# A helical minibinder against a lactococcin 972 family bacteriocin

The target, a lactococcin 972 family bacteriocin: MKIKTLVAAAVVGVAALMPSASQAATAATGGFYWSPDGGAQSASLNDPRSGHCYTLRGTHPPFYAMNATDRTARYYSSAGCSGYRGSVAPGMSGNVTRYVKFG

The starting binder, 78 residues long: NKFMEDEKEVIKRAKEELKELLKKMSYEEIIKYLKKKIEETEEKEAKAKDSEEKQKLFLEVMKYRLMLVLVRKAIKAQ

Folding the sequences together gives this model.
């Protein structure tokens, strides 16, 4: 009587998971938008780098902003992104400081 | 604030247009469509000479990018 050898499906798919995680760590996808002077002009950061501290141009923070990226935008009180103040989730709007980081 | 008024309209349009696309397209098809529209609209914006037309196209890119965010959120919520 034959017993079918256990189909030891070689679970060597581990390597396939690494590229996806790598890709998710490098940049946000989309645009982050704000009003630099409170008027009609708009500014944007396109596909902003994750973990990089951006200094938003504009005359008088806080800036009204809309996060149309796939990453949370965190804003800070100080240059170099220290002194965490809050965040704007993907698809949301809010008033942000001059210093913003994604991720 | 004019930006806030424009953003409000962009959000409204993004939701309305996404709802219409979902009636006839899959999430995967909508993602491909939106990526194409973003590229096309950015190219038009770069070529536009008139500042009013540039601003209109800028807001259209913003709309498509917001739609893309909303679709991806919907996929994750399943």
């Amino acid at each position: 009587m034959k017993i079918k050898t256990l189909v030891a499906a070689a679970v060597v798919g581990v390597a396939a998971l690494m590229p996806s995680a790598s890709q998710a760590a490098t940049a946000a996808t989309g645009g982050f938008y704000w009003s630099p002077d409170g008027g009609a002009q708009s500014a944007s950061l396109n596909d902003p780098r994750s973990g990089h501290c951006y200094t938003l141009r504009g005359t008088h923070p806080p800036f009204y902003a809309m996060n149309a990226t796939d990453r949370t935008a965190r804003y800070y009180s100080s240059a170099g992104c220290s002194g965490y103040r809050g965040s704007v989730a993907p698809g949301m709007s809010g008033n942000v400081t001059r210093y913003v980081k994604f991720g | 604030n004019k930006f806030m008024e424009d953003e409000k309209e962009v959000i409204k349009r993004a939701k309305e247009e996404l709802k219409e696309l979902l009636k006839k397209m899959s999430y995967e098809e909508i993602i491909k469509y939106l990526k194409k529209k973003i590229e096309e609209t950015e190219e038009k914006e770069a070529k536009a000479k008139d500042s009013e037309e540039k601003q209109k196209l800028f807001l259209e890119v913003m709309k498509y990018r917001l739609m893309l965010v909303l679709v991806r959120k919907a996929i994750k919520a399943q």

The site spans several target strands, which present Y33, Y64 and M66, and the loops around G30, G38 to S42, and P90. The binder's N-terminus and helix 1 run from target G38 past Y64 to S93, while its helix 3 crosses Y33 and reaches P90. All structures and outcomes here are computed, and none has been confirmed by experiment.

## The N-terminus and the surface around target Y33 and Y64

Round 1 combines N to P at position 1 with Q to A at position 55. Binder N1 rests against target G38, while Q55, in helix 3, grazes target A40 and S42. Together, the mutations sharply decrease the binder's predicted affinity. No reliable pose emerges, so neither can be singled out, and the starting design remains the running best.

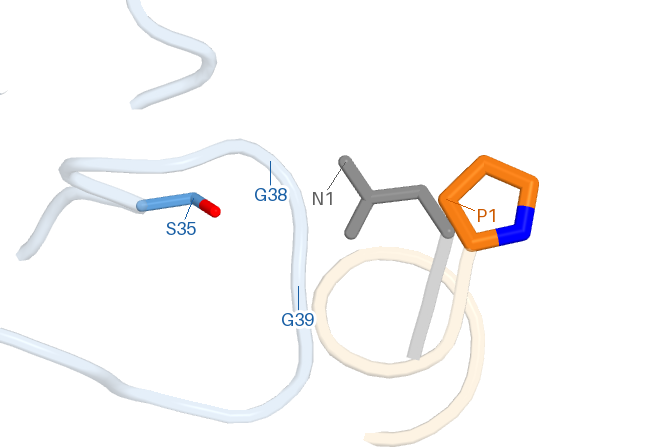
N to P at position 1, laid onto the earlier pose near target S35, G38 and G39, with the old side chain gray, the new one orange and target residues blue. Throughout, dashed lines are the polar contacts of just the one model drawn; the text follows the consensus of the predictions, so the two can differ.

Round 2 changes M to R at position 4, where helix 1 lies against target Y64. According to the prediction, this makes the binder better at holding the target, and R4 is carried forward. The arginine meets the same tyrosine, so the contacts alone do not explain the gain. A charged tip may suit this spot while the long stem preserves the packing.

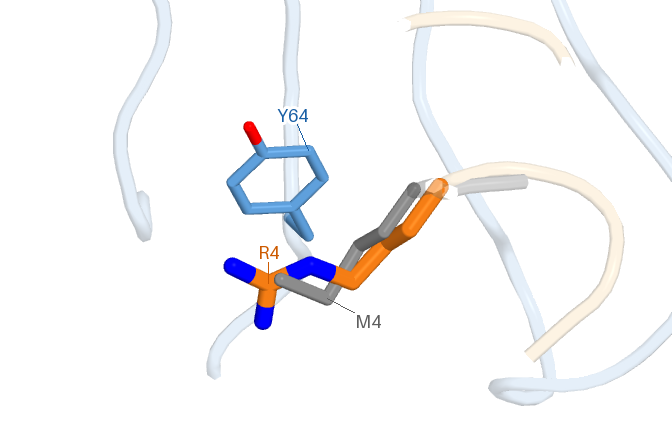
M to R at position 4, beside target Y64.

Round 3 tries M to R at position 62, a helix 3 residue touching target Y33 and M66. With this mutation, the binder is expected to grip about as tightly as the running best, which stays in place. Arginine keeps both contacts, probably because its flexible stem can stand in for methionine.

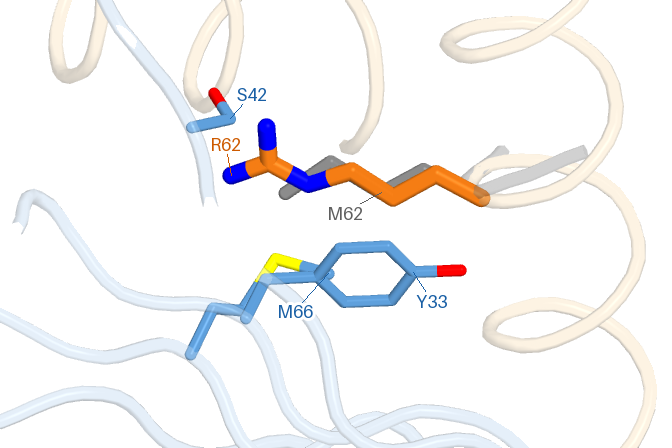
M to R at position 62, with target Y33, S42 and M66.

Round 4 tests M to I at position 62, again replacing the methionine against target Y33 and M66. The computed verdict on binding is a large loss, so M62 stays. Isoleucine still touches both partners, which leaves the cause uncertain. Since arginine is tolerated, the position may need a long chain without branching near the backbone, more than it needs hydrophobicity.

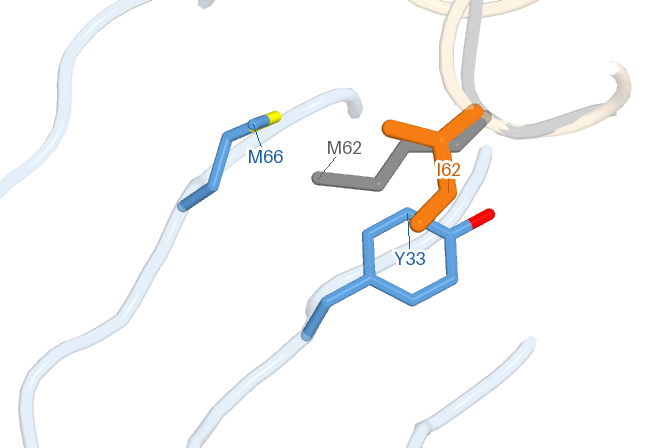
M to I at position 62, with target Y33 and M66.

Round 5 pairs F to A at position 3 with R to W at position 72. Binder F3, in helix 1, nestles among target Y33, W34, S35, S42 and Y64, whereas R72, in helix 3, only brushes target T29. The pair greatly lowers predicted affinity and is dropped. The complex cannot be modelled with confidence. Removing such a well-connected ring is a plausible cause, though the tryptophan may contribute.

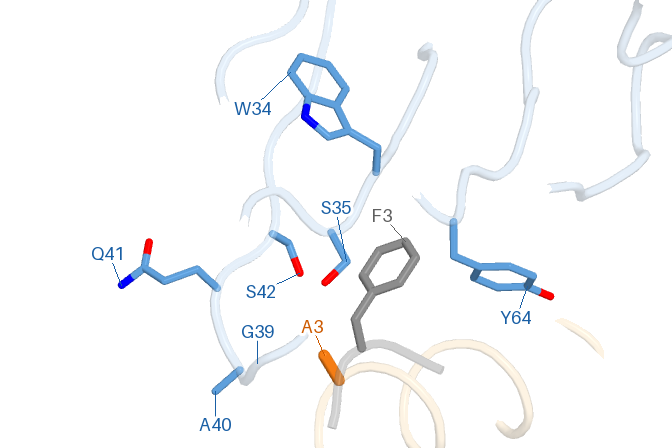
F to A at position 3, laid onto the earlier pose among target W34, S35, G39 to S42 and Y64.

Round 6 makes N to Q at position 1, where the running best hydrogen-bonds to the backbone of target G38. The prediction finds the binder no better or worse at holding the target, and N1 stays. Glutamine bonds to G38 through its own backbone, which suggests that the side chain matters little.

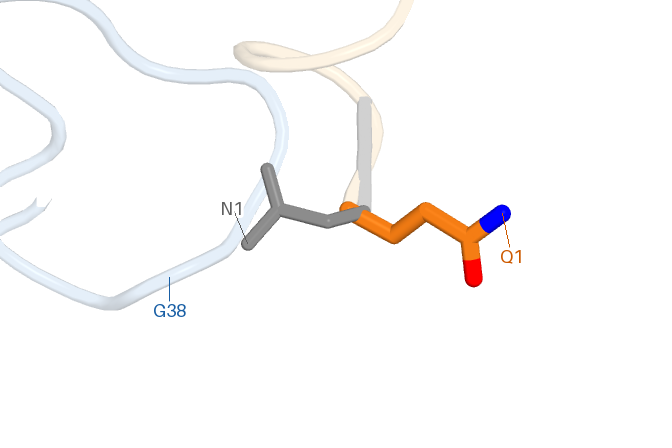
N to Q at position 1 near target G38, with the old binder laid onto the new pose.

Round 7 changes K to Q at position 37, a helix 2 residue with no lasting target contact. The modelled grip is about as tight as that of the running best, and the mutation is not kept. Glutamine also stays clear of the target, the likely reason it makes no difference.

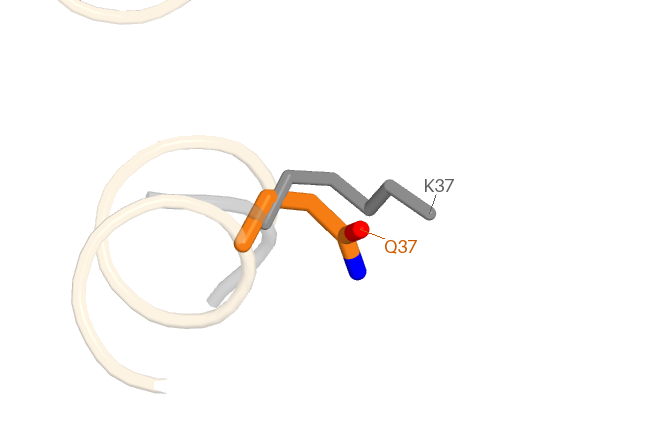
K to Q at position 37, with no target residue near enough to draw.

## Helix 3, from target Y33 to P90

Round 8 changes R to G at position 65. The arginine lies over target G30 and G31 and hydrogen-bonds to target Y33 and N46. The predicted result for binding is a large loss, so R65 is retained. Glycine scarcely reaches target Y33 and A68, and binder L66 loses its contact with target M66. New contacts elsewhere, including a hydrogen bond from binder E42 to target N46, apparently cannot compensate. Glycine may also destabilize the helix.

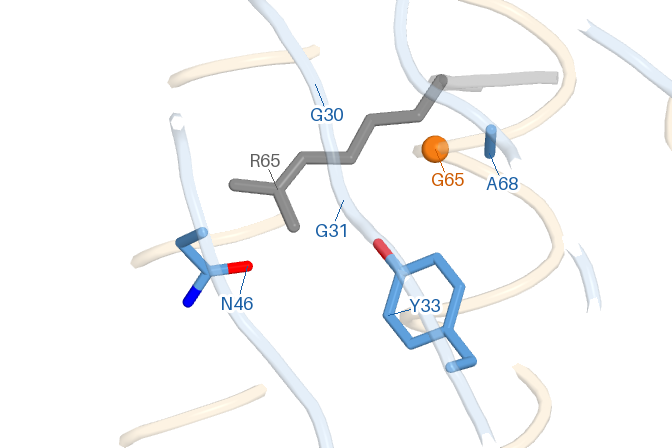
R to G at position 65, with target G30, G31, Y33, N46 and A68.

Round 9 tests K to A at position 73, whose lysine hydrogen-bonds to the backbone of target P90. The mutation decreases the binder's computed affinity and is set aside. Alanine makes no persistent contact, so the lysine's reach and donor group probably help secure this edge of the interface.

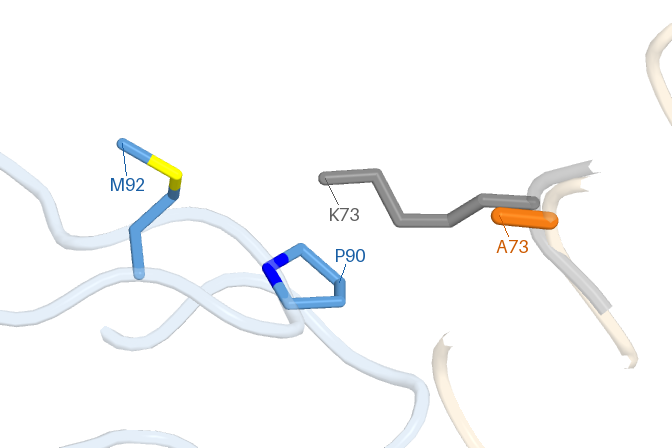
K to A at position 73, near target P90 and M92.

Round 10 tries V to L at position 69, which sits against target A68, T69 and P90. According to the prediction, the binder becomes much worse at holding the target, and V69 stays. Leucine adds a contact with target D70, but the pose shifts, and binder R65 loses both its packing against target G30 and G31 and its hydrogen bond to Y33. The larger side chain seems to push the helix out of its seat.

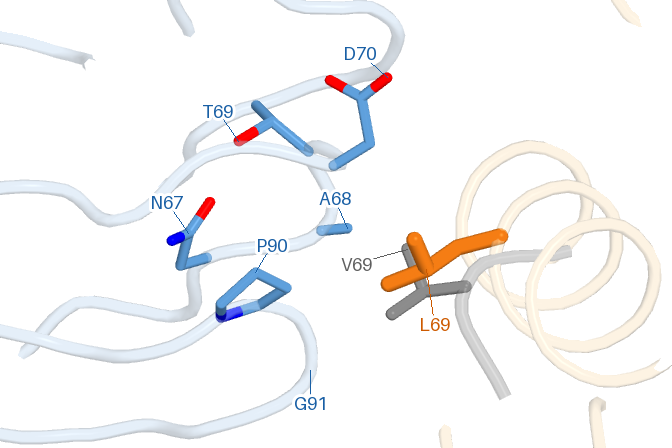
V to L at position 69, with target N67 to D70, P90 and G91.

## Helix 1 and the polar contacts across the strands

Round 11 changes I to K at position 11, a helix 1 residue without a consistent target contact. Once this mutation is made, the binder is expected to grip more tightly, and it becomes the running best. The lysine hydrogen-bonds to target S93, probably because it offers length and a donor group that isoleucine lacks.

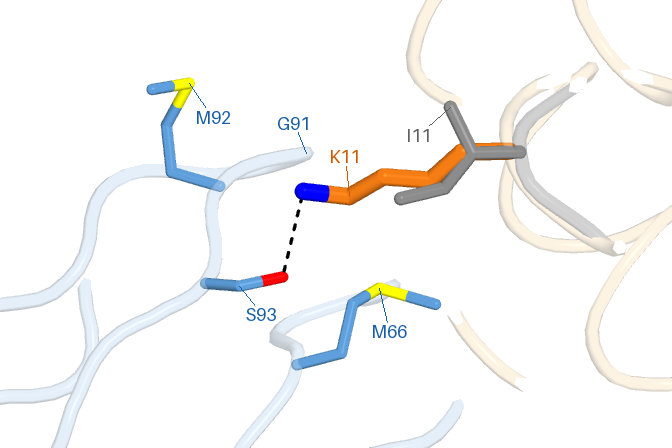
I to K at position 11, with target M66, G91, M92 and S93.

Round 12 combines R to Y at position 4 with Q to N at position 55. In the running best, binder R4 lies against target Y64 and also hydrogen-bonds to N95, while Q55 grazes target S42. The computed verdict on binding is essentially no change, and neither mutation is kept. Tyrosine retains the Y64 contact without the hydrogen bond, and asparagine falls out of contact. The bond to N95 thus looks dispensable, although opposing effects could cancel.

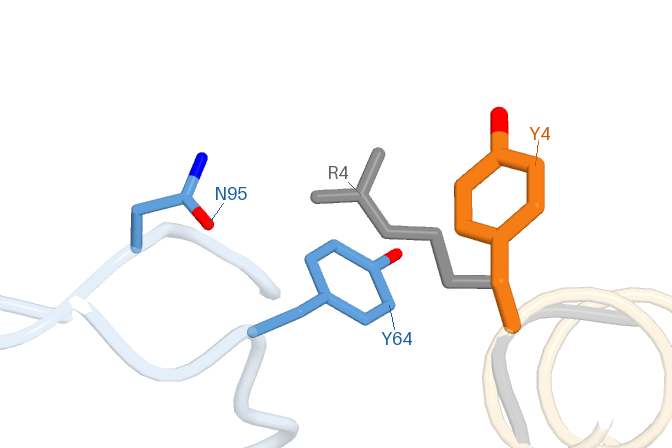
R to Y at position 4, with target Y64 and N95.

Round 13 pairs K to A at position 11 with R to F at position 65. Binder K11 hydrogen-bonds to target S93, and R65 covers target G30 and G31 while bonding to Y33 and N46. The mutations steeply decrease predicted affinity and are discarded. Alanine loses touch with the target, and phenylalanine meets only G30. Hydrogen bonds vanish at both positions, a likely cause, but their shares cannot be separated.

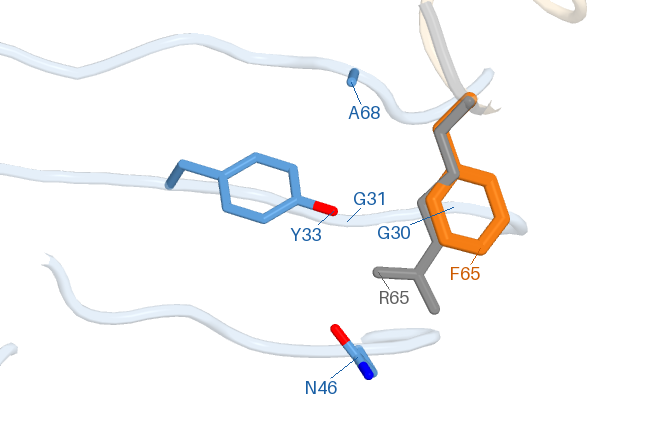
R to F at position 65, with target G30, G31, Y33, N46 and A68.

## Both helices, around target Y33 and the G38 to S42 loop

Round 14 makes E to V at position 7 and F to W at position 58. Binder E7, in helix 1, touches target Y64 and M66 and hydrogen-bonds to Y64 and S93. Binder F58, in helix 3, meets target Y33, S42 and S44. In the prediction, the pair makes the binder better at holding the target, and both are carried forward.

Valine keeps the packing without the hydrogen bonds, tryptophan trades target S44 for A43, and binder F3 gains a backbone hydrogen bond with target G39. A nonpolar side chain may suit target Y64 and M66 better than a carboxylate does, but neither mutation can be credited alone.

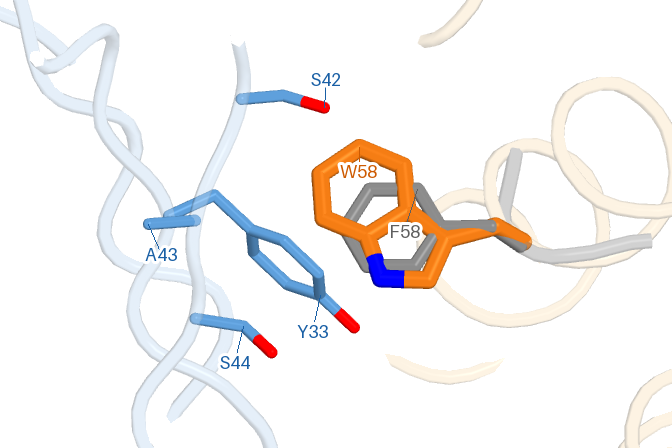
F to W at position 58, with target Y33, S42, A43 and S44.

Round 15 combines F to K at position 3 with R to M at position 65. Binder F3 contacts target Y33, W34, S35, S42 and Y64, plus G39 through its backbone, while R65 touches target G30 and G31 and bonds to Y33 and N46. The variant is expected to grip far more loosely than the running best and is dropped. It yields no trustworthy pose, and losing either the ring or the polar tip could be responsible.

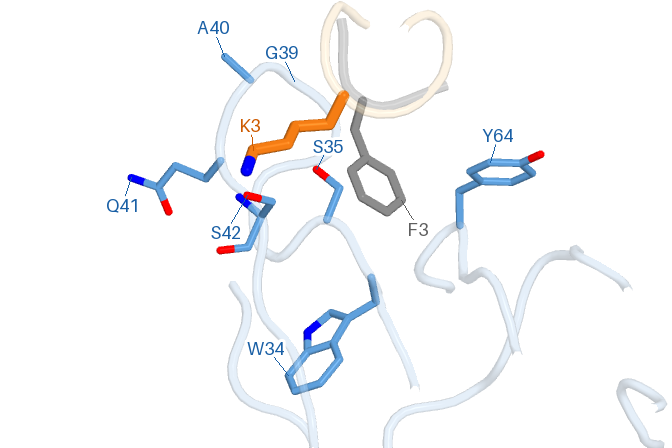
F to K at position 3, laid onto the earlier pose among target W34, S35, G39 to S42 and Y64.

Round 16 changes W to V at position 58, where the tryptophan meets target Y33, S42 and A43. The predicted result for binding is a gain, and V58 joins the running best. Valine touches only Y33, but binder S51 now makes a backbone hydrogen bond to target Q41, and binder Q55 settles against target A40 and bonds to its backbone. Removing bulk probably lets helix 3 approach this loop more closely than either aromatic residue allows.

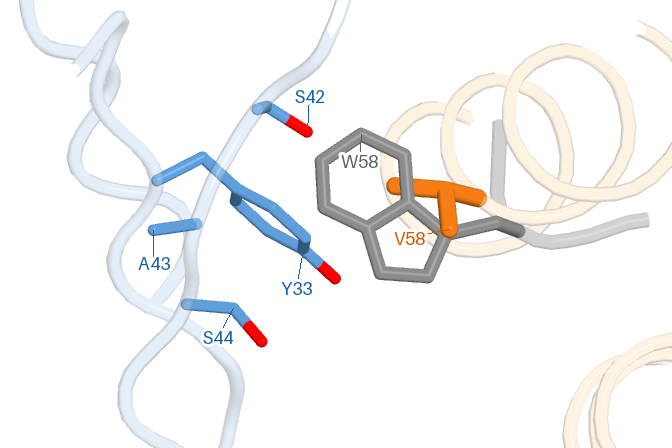
W to V at position 58, with target Y33, S42, A43 and S44.

Round 17 tests R to N at position 65, replacing the arginine that contacts target G30, G31, Y33 and N46. The mutation does not appreciably alter computed affinity, and R65 stays. Asparagine keeps the G30 contact and the hydrogen bond to Y33. Glycine and phenylalanine both lack that bond, which suggests that it matters more than positive charge or reaching N46.

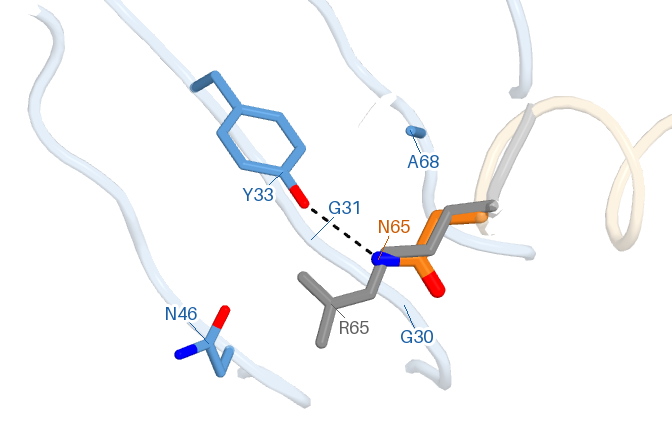
R to N at position 65, with target G30, G31, Y33, N46 and A68.

Round 18 tries N to R at position 1, which rests against target G38. According to the prediction, the binder is no better or worse at holding the target, so N1 remains. Arginine only skims target G39 and A40, and binder F3 takes over the A40 contact from K2. The terminus seems loose enough to accommodate different polar residues.

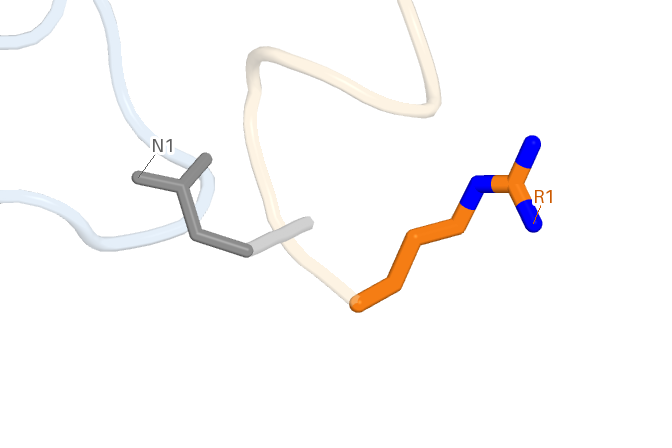
N to R at position 1, with the old binder laid onto the new pose and no target residue near enough to draw.

Round 19 makes F to K at position 3 on its own, removing the ring among target Y33, W34, S35, S42 and Y64. The modelled grip is far looser than that of the running best, and F3 is retained. Lysine touches S35 and Y64 and hydrogen-bonds to S42, but misses Y33 and W34. Binder S51 and Q55 also lose contacts with the target loop. A slender, charged chain apparently cannot replace a broad ring here, and this mutation could by itself account for round 15.

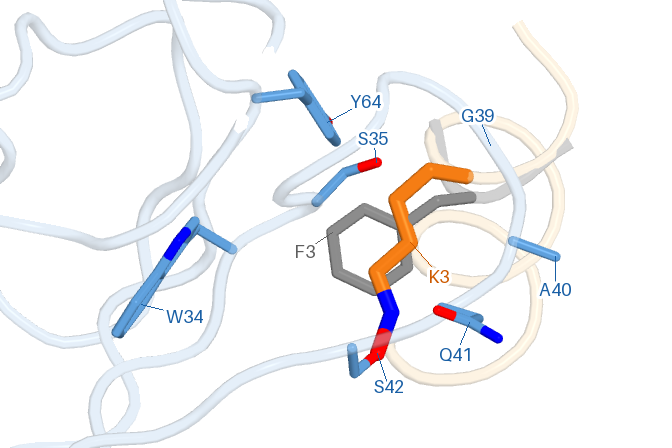
F to K at position 3, among target W34, S35, G39 to S42 and Y64.

## What this target wants

The best design overall comes from round 16. It carries R4, V7, K11 and V58, has a confidently modelled interface, and is predicted to bind far better than the starting design.

Its sequence: NKFREDVKEVKKRAKEELKELLKKMSYEEIIKYLKKKIEETEEKEAKAKDSEEKQKLVLEVMKYRLMLVLVRKAIKAQ

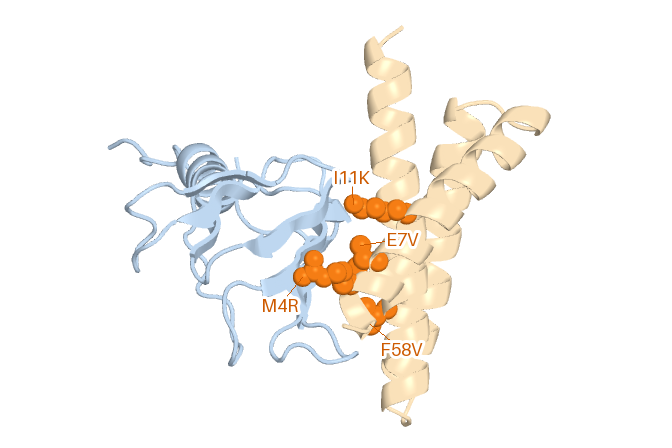
The whole final complex, with the target pale blue, the binder pale orange and the side chains that differ from the start as orange spheres.

In binder helix 1, the predictions favor phenylalanine at position 3, among the target's aromatic residues, and lysine at 11, reaching target S93. Against target Y64, arginine is preferred to methionine at position 4, and tyrosine may also serve. Valine at 7 fits against target Y64 and M66, although it is tested only alongside another mutation.

In helix 3, they favor compact valines at positions 58 and 69, a long, flexible chain at 62 against target Y33 and M66, a hydrogen-bonding partner for target Y33 at 65, and lysine at 73 for the backbone of target P90. Binder positions 1 and 37 tolerate the polar replacements tried.

The predictions argue against removing the ring at binder position 3, branching close to the backbone at 62, placing glycine at 65, truncating 73, or adding bulk at 58 or 69. On this surface, they tend to reward side chains that let both helices sit close, even when a larger residue would touch more of the target.